The target is a protein from the PVC group of bacteria, annotated as twitching motility protein PilT. Its site consists of an exposed loop rich in leucine and proline, together with neighbouring helices. The binder is a 71-residue helical minibinder. All structures and binding effects described here are computed, and none has been measured.

Target sequence: MAGGFPVRLLLDTSAVLHLAAGSLPPQATDVLRAGTPATISPVTPWELAIKVKGGKLTLPLPPLEYVISLTNRYRLAFSPASLDAPLLCAAADLPLIHRDPFDRILVATAIREQFAIVTPDRTIGSYPGVTTVW

Starting binder: METEREREYRRKFKRFEKKYKKEINSKDSKKLQKTFRKFLKEVSGDNPNDPEFISEALDVFIKLRKKARKR

Predicted structure:
Amino acid sequence: MAGGFPVRLLLDTSAVLHLAAGSLPPQATDVLRAGTPATISPVTPWELAIKVKGGKLTLPLPPLEYVISLTNRYRLAFSPASLDAPLLCAAADLPLIHRDPFDRILVATAIREQFAIVTPDRTIGSYPGVTTVW
Amino acid sequence: METEREREYRRKFKRFEKKYKKEINSKDSKKLQKTFRKFLKEVSGDNPNDPEFISEALDVFIKLRKKARKR
């Protein structure tokens, strides 16, 4: 890898909420402003919907529409990687460093597609083959 | 790069906030969504379903709502 520059980014759900609020840290902001391709997993609107349903989060749009609006605003794309059975089984087979199924799916996605993950969660960076930005 | 439209939306949000102070601070997503749609209608005129207007209105709404709650 020439220069150590990340090729593509995958935002976790927390990073998406920080992006919307304008509260990403400088390193994450700089990488996104440099034009690094950035993606969101379908896991994110699913996790947001669960949090809204449970009363843990309040959003001014339904969760899928909220995420779509952010992709338009910040020129993000949904990850082209499908959440297929091989990926989900690979997520289940990850070392038990992080137990959250949503995070395990994101880690498996990042390994398969060679994303760097934008996340405040330092535990995610402990997986072999995972690069994080924060 | 803030556009003239974004500056107009911020001015309109400040007036909107005075009228709908309780509603913009709602912790009920359904109520907040209705409030955002009122704001969107006010700023977008005839174009409330245009994704560009929705995303610009949403950006203003999220960021200025956050500032208002900190005051």

At the start, the binder's second helix lies along the target loop from Thr58 to Pro62, while its third reaches the target's Ala20, Tyr66, Arg73 and Tyr74. Each design is compared with the best so far, called the parent.

With R37Q+L58I+D59E in place, the binder is predicted to fall far behind the parent. No reliable pose emerges. In the parent, binder Arg37 and Asp59 form salt bridges with target Glu65 and Arg73, while binder Leu58 rests on target Pro60, Leu61 and Tyr66. Any of the three edits could be responsible.

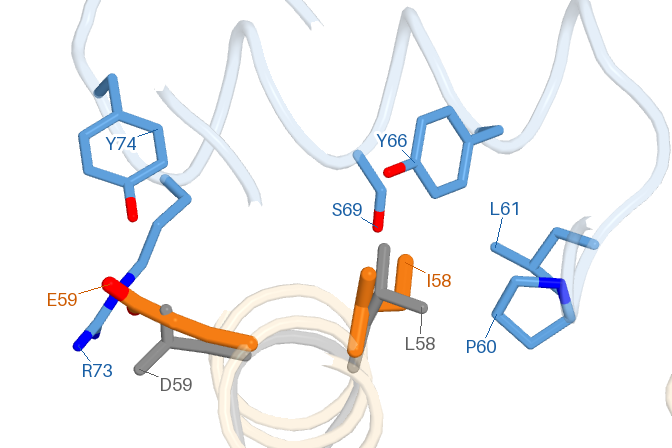
L58I and D59E, overlaid on the parent's pose near target Leu61, Tyr66 and Arg73, with old side chains gray, new ones orange and target residues blue. In every panel, a dashed line is a polar contact in that particular model; the text goes by what most predictions agree on, which may be fewer bonds.

With E6P+S26A+R37L, the binder is expected to bind much less tightly, and its placement is uncertain. Binder Ser26 only grazes the target, but Glu6 and Arg37 pair with target Arg73 and Glu65. Both charges are removed, and proline may also disturb the first helix.

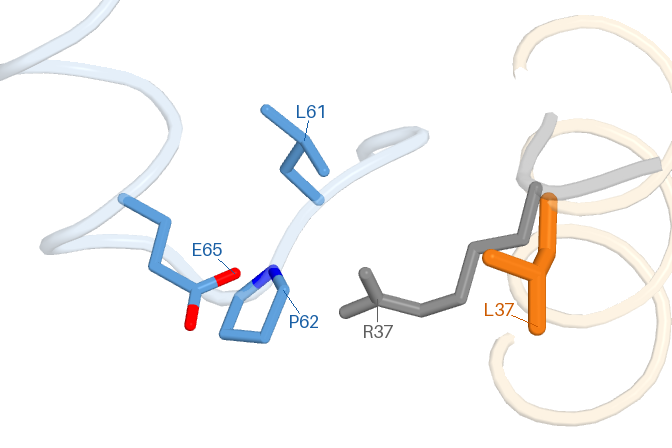
R37L, overlaid on the parent's pose beside target Pro62 and Glu65.

In the E6W+K27Q+K63M variant, predicted recognition is far poorer. Binder Trp6 hardly reaches target Arg73, and Met63 gives up lysine's contact with target Ala21 and hydrogen bond to Tyr74. Binder Gln27 keeps the backbone bond to target Thr58. A new bond from binder Ser55 to the backbone of target Ser69 apparently cannot offset the losses.

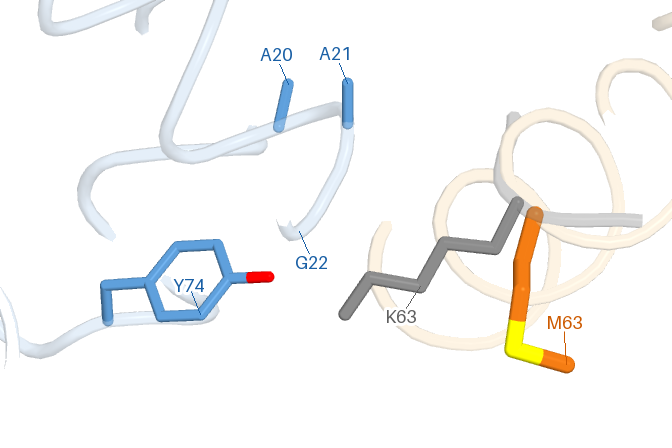
K63M near target Ala21 and Tyr74.

The S26H+S55Q+L58N variant is modelled as a much weaker binder, with no dependable pose. Binder Ser55 sits against target Ser69 and Arg73, where glutamine may be crowded. Asparagine at binder position 58 would bring a polar amide into a largely hydrophobic contact.

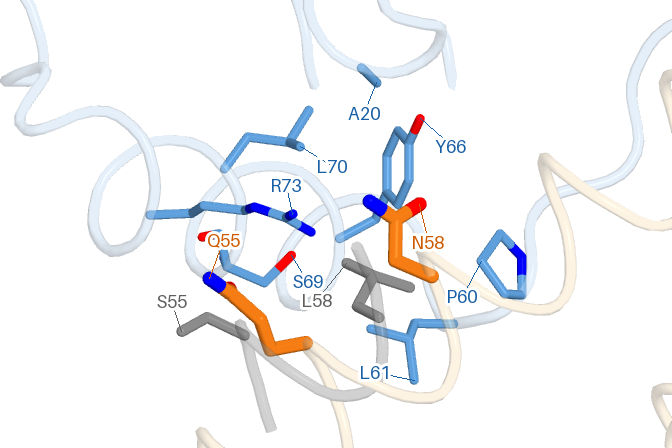
L58N and S55Q near target Leu61, Tyr66 and Ser69.

Should S29N+Q33T+R69K be adopted, the target is expected to be held far more weakly. In the parent, binder Ser29 bonds to the backbone of target Leu59, Gln33 covers target Pro60 through Pro62, and binder Arg69 has no lasting contact. Threonine may be too short to replace glutamine, but the variant has no trustworthy pose to check.

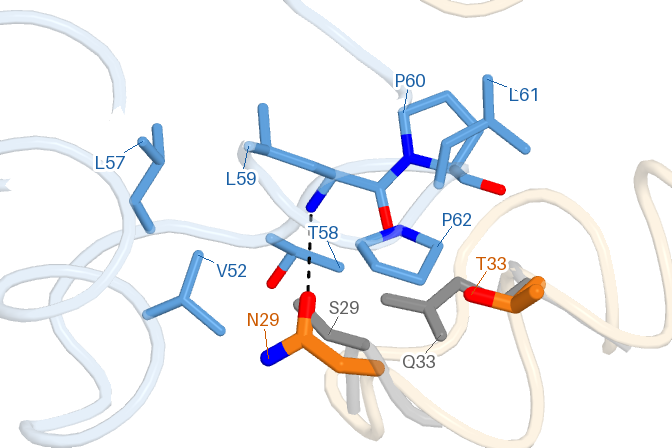
Q33T and S29N along target Leu57 to Pro62.

With L32N+I54P+D59F in place, the binder is predicted to underperform the parent badly and cannot be placed with confidence. Binder Leu32 loses the hydrophobic side chain that covers the target loop, proline enters the third helix, and a bulky ring replaces the aspartate facing target Arg73.

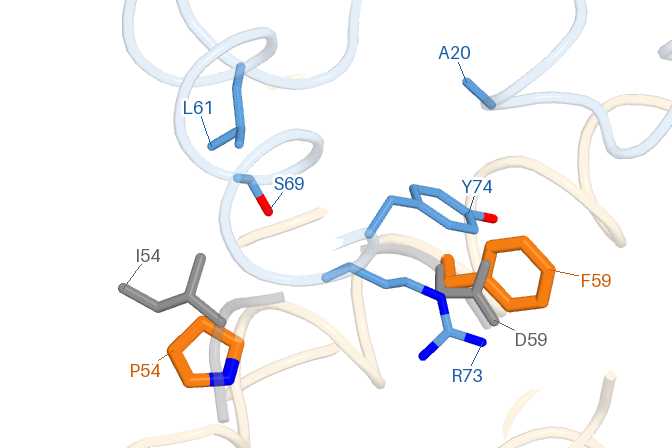
D59F and I54P near target Ser69, Arg73 and Tyr74.

With S29N+D59V+K66H, the binder is predicted to bind more tightly, and this design becomes the parent. Binder Asn29 bonds to the backbones of both target Leu57 and Leu59, where serine reached only Leu59, and also touches Thr58. Binder Val59 trades aspartate's salt bridge and hydrogen bond for packing on target Arg73 and Tyr74. Binder His66 settles on target Ala21, and the backbone of binder Met1 gains a bond to target Arg73. The credit cannot be divided, but S29N alone seems unlikely to explain the earlier setback.

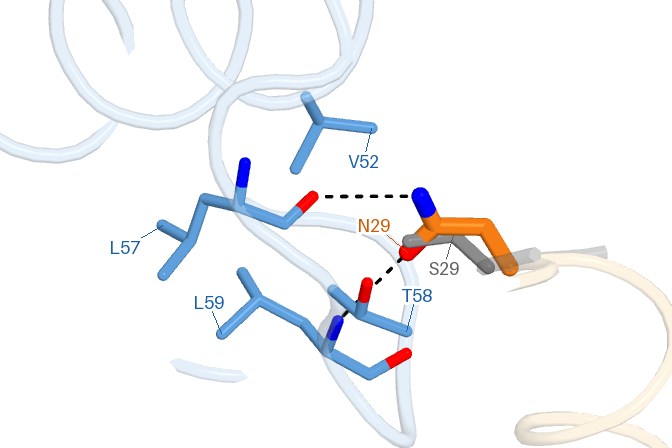
S29N beside target Leu57, Thr58 and Leu59.

In the D28N+F53V+R69K variant, predicted recognition is essentially intact, and the parent stays. Binder position 28 only brushes target Thr58 before and after, while positions 53 and 69 make no lasting contact. Binder His66 loses its packing on target Ala21 at little apparent cost.

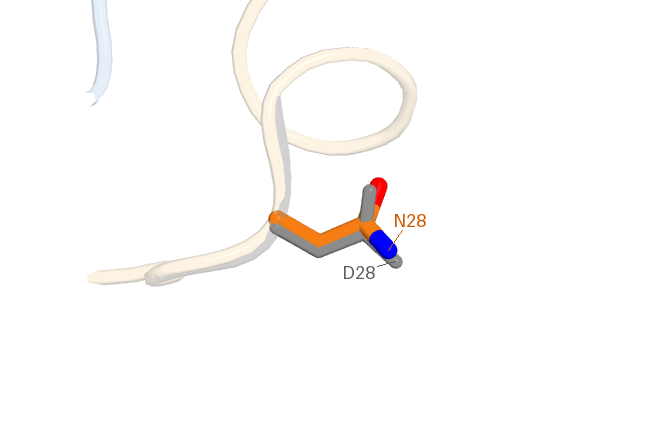
D28N, with no target residue near enough to draw.

The L32F+Q33R+S55A variant is modelled as a far weaker binder. Binder Phe32 and Arg33 still cover the same loop residues, but arginine lacks glutamine's bond to the backbone of target Leu59. Binder Ala55 keeps target Ser69 and loses Arg73. These modest changes do not fully explain so large a drop.

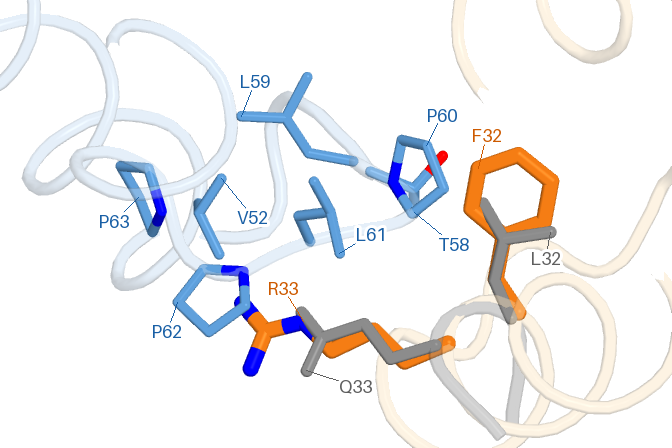
Q33R and L32F along target Thr58 to Pro62.

Should K27N+L32E+R65S be adopted, the target is predicted to be held more weakly. Binder Asn27 loses the backbone bond to target Thr58, and Ser65 loses a glancing contact there. Binder Glu32 gains a bond to that threonine but puts a charge against target Leu59 and Pro60, plausibly a poor exchange. Binder Lys63 also releases target Tyr74.

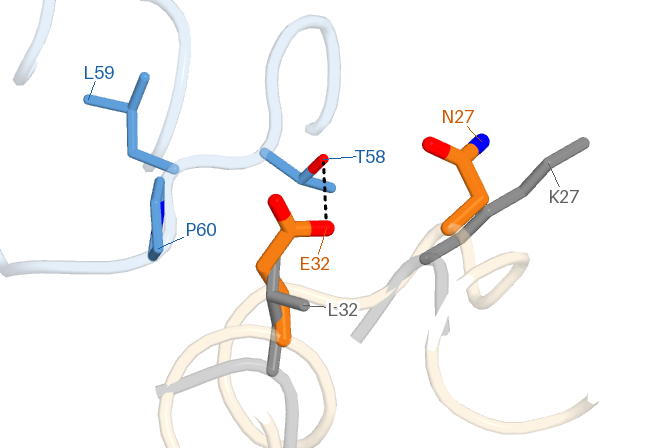
L32E and K27N beside target Thr58, Leu59 and Pro60.

With V59P+F61V+H66Y in place, the binder is predicted to trail the parent by a wide margin, with no reliable pose. Proline may distort the third helix where it meets target Arg73 and Tyr74, and valine at binder position 61 offers target Pro60 less surface than phenylalanine.

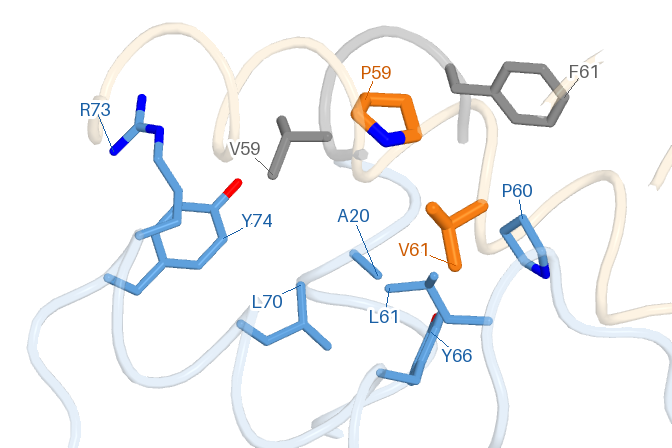
V59P and F61V, overlaid on the parent's pose near target Pro60, Arg73 and Tyr74.

With M1D+V59R+I62L, the binder is expected to bind far less tightly, and its position is unresolved. Binder Arg59 would face target Arg73, so repulsion is one possible cause. The other edits alter binder Met1, whose backbone bonds to that arginine, and Ile62, which rests on target Ala20 and Tyr66.

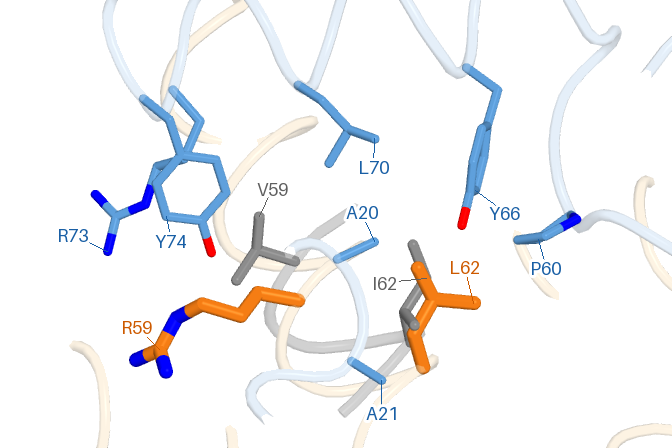
I62L and V59R near target Ala20, Tyr66 and Arg73.

In the E56M+F61Y+K63R variant, computed recognition is much poorer, again without a dependable pose. Binder Glu56 is peripheral, while Phe61 meets target Pro60 and Lys63 meets target Ala21 and Tyr74. The added hydroxyl or larger charged group may fit badly, so even conservative edits deserve caution.

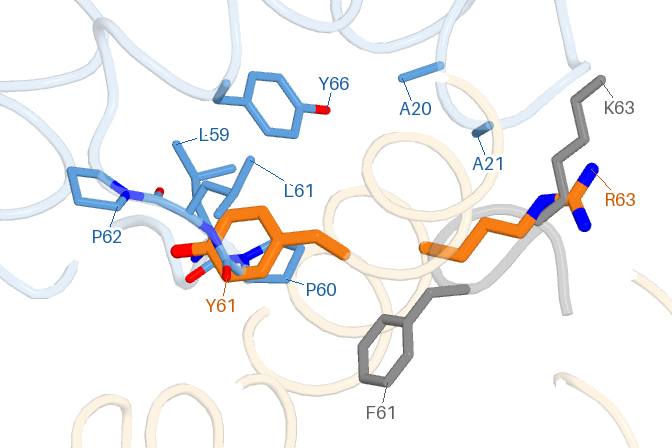
K63R and F61Y, overlaid on the parent's pose near target Ala21 and Pro60.

The M1F+E6P+I62V variant is modelled as a weaker binder. Binder Phe1 keeps its backbone bond and adds packing on the target's Leu19, Leu32, Arg33 and Tyr74. However, binder Pro6 abandons target Arg73, Val62 exchanges target Tyr66 for Pro60, and Lys63 loses its bond to target Tyr74. New contacts need not mean a better design.

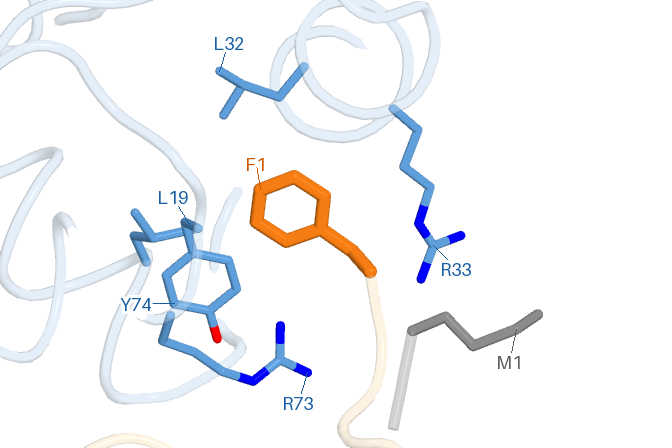
M1F among target Leu19, Leu32, Arg33 and Tyr74.

Should D28L+N29D+L58M be adopted, the predicted hold on the target is far weaker, and no convincing pose remains. Aspartate at binder position 29 lacks asparagine's side-chain hydrogen-bond donor, which may matter against the target backbone. Methionine also reshapes the central contact at binder position 58.

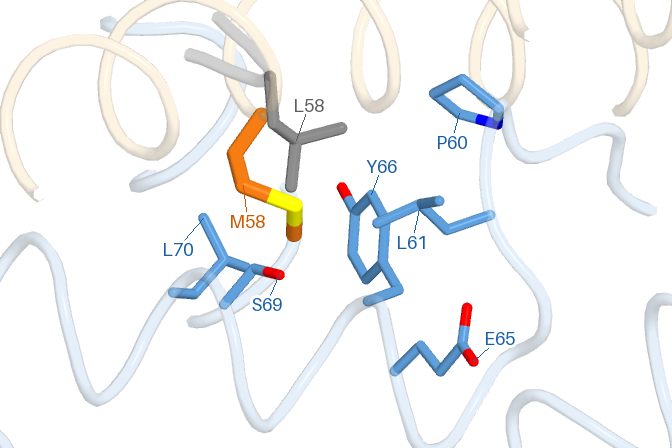
L58M, overlaid on the parent's pose near target Pro60, Leu61 and Tyr66.

With F36V+I54V+L58I in place, the binder is computed to fall well short of the parent and cannot be reliably placed. Binder Phe36 and Leu58 both press on target Pro60 and Leu61, with binder Ile54 at the margin. All the replacements are hydrophobic, suggesting that size and shape matter too.

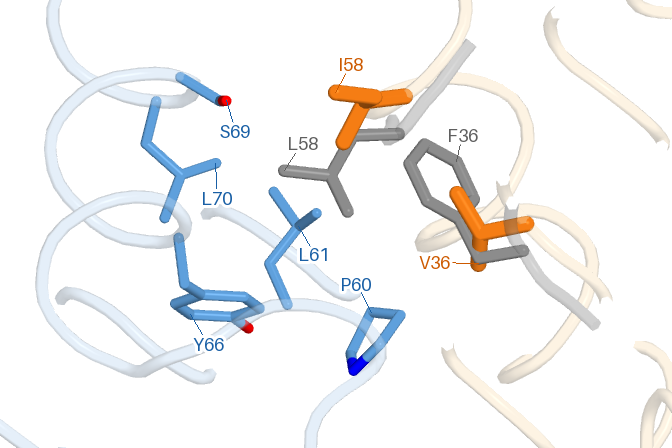
L58I and F36V near target Pro60, Leu61 and Tyr66.

With S55A+I62T+L64G, the binder is predicted to bind more tightly, giving a new parent. Binder Ala55 retains target Ser69 and Arg73, Thr62 keeps target Ala20 but leaves Tyr66, and position 64 stays out of contact. Binder Leu58 now reaches target Leu70, although Lys63 loses its bond to target Tyr74. The third helix may seat better, but the contacts do not single out an edit.

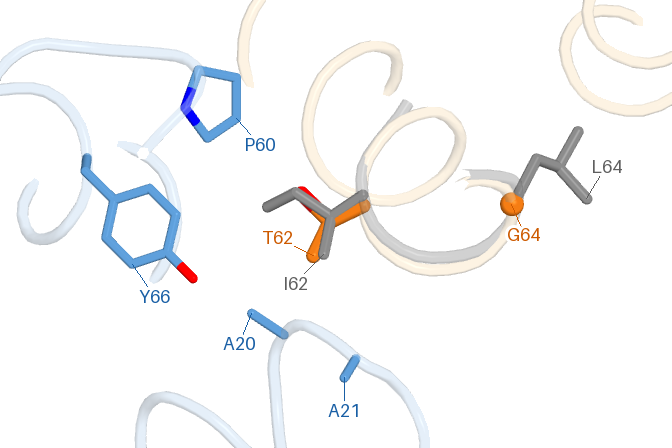
I62T and L64G near target Ala20 and Tyr66.

In the N25L+D28S+P48A variant, predicted recognition is better, and these edits are kept. Binder positions 25 and 48 make no lasting contact before or after, and position 28 still just skims target Thr58. That threonine gains a bond to the backbone of binder Lys27 and loses one to binder Arg65. The benefit is probably indirect, and the contacts leave it unexplained.

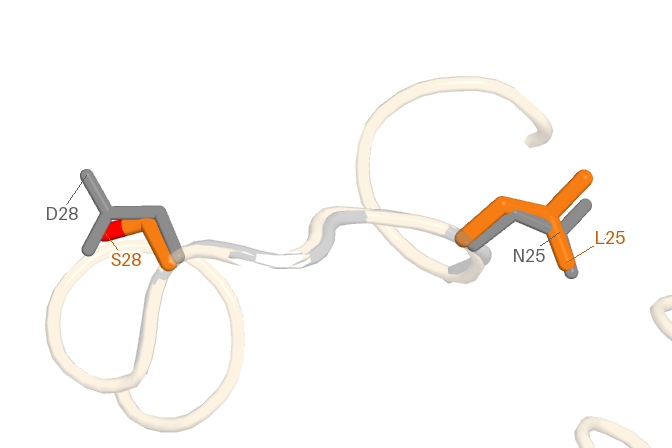
D28S and N25L, with no target residue near enough to draw.

The best design overall combines S29N+D59V+K66H, S55A+I62T+L64G and N25L+D28S+P48A. It is predicted to bind far better than the start, with a confidently modelled interface.

Final binder: METEREREYRRKFKRFEKKYKKEILSKSNKKLQKTFRKFLKEVSGDNANDPEFIAEALVVFTKGRHKARKR

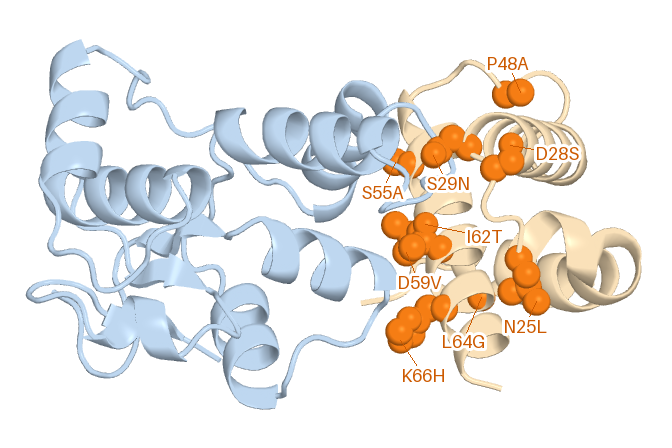
The final complex, with the target pale blue, the binder pale orange and side chains that differ from the start as orange spheres.

The predictions favor hydrophobic cover for the target loop around Pro60 and Leu61, supplied by binder Leu32, Phe36, Leu58 and Phe61. Binder Asn29 and Gln33 add amides that bond to the loop's backbone, and the backbone of Lys27 holds target Thr58. On the target's helices, the predictions favor compact binder side chains: Ala55 against Ser69, Val59 against Arg73 and Tyr74, and Thr62 against Ala20. Binder Lys63 and His66 cover target Ala21, while binder Glu6 and Arg37 pair with target Arg73 and Glu65.

The predictions disfavor replacing binder Leu32 or Leu58, removing those two salt bridges, putting proline in the helices, or placing a bulky or positive side chain at binder position 59. Because every design combines several edits, these preferences remain inferences from groups of changes.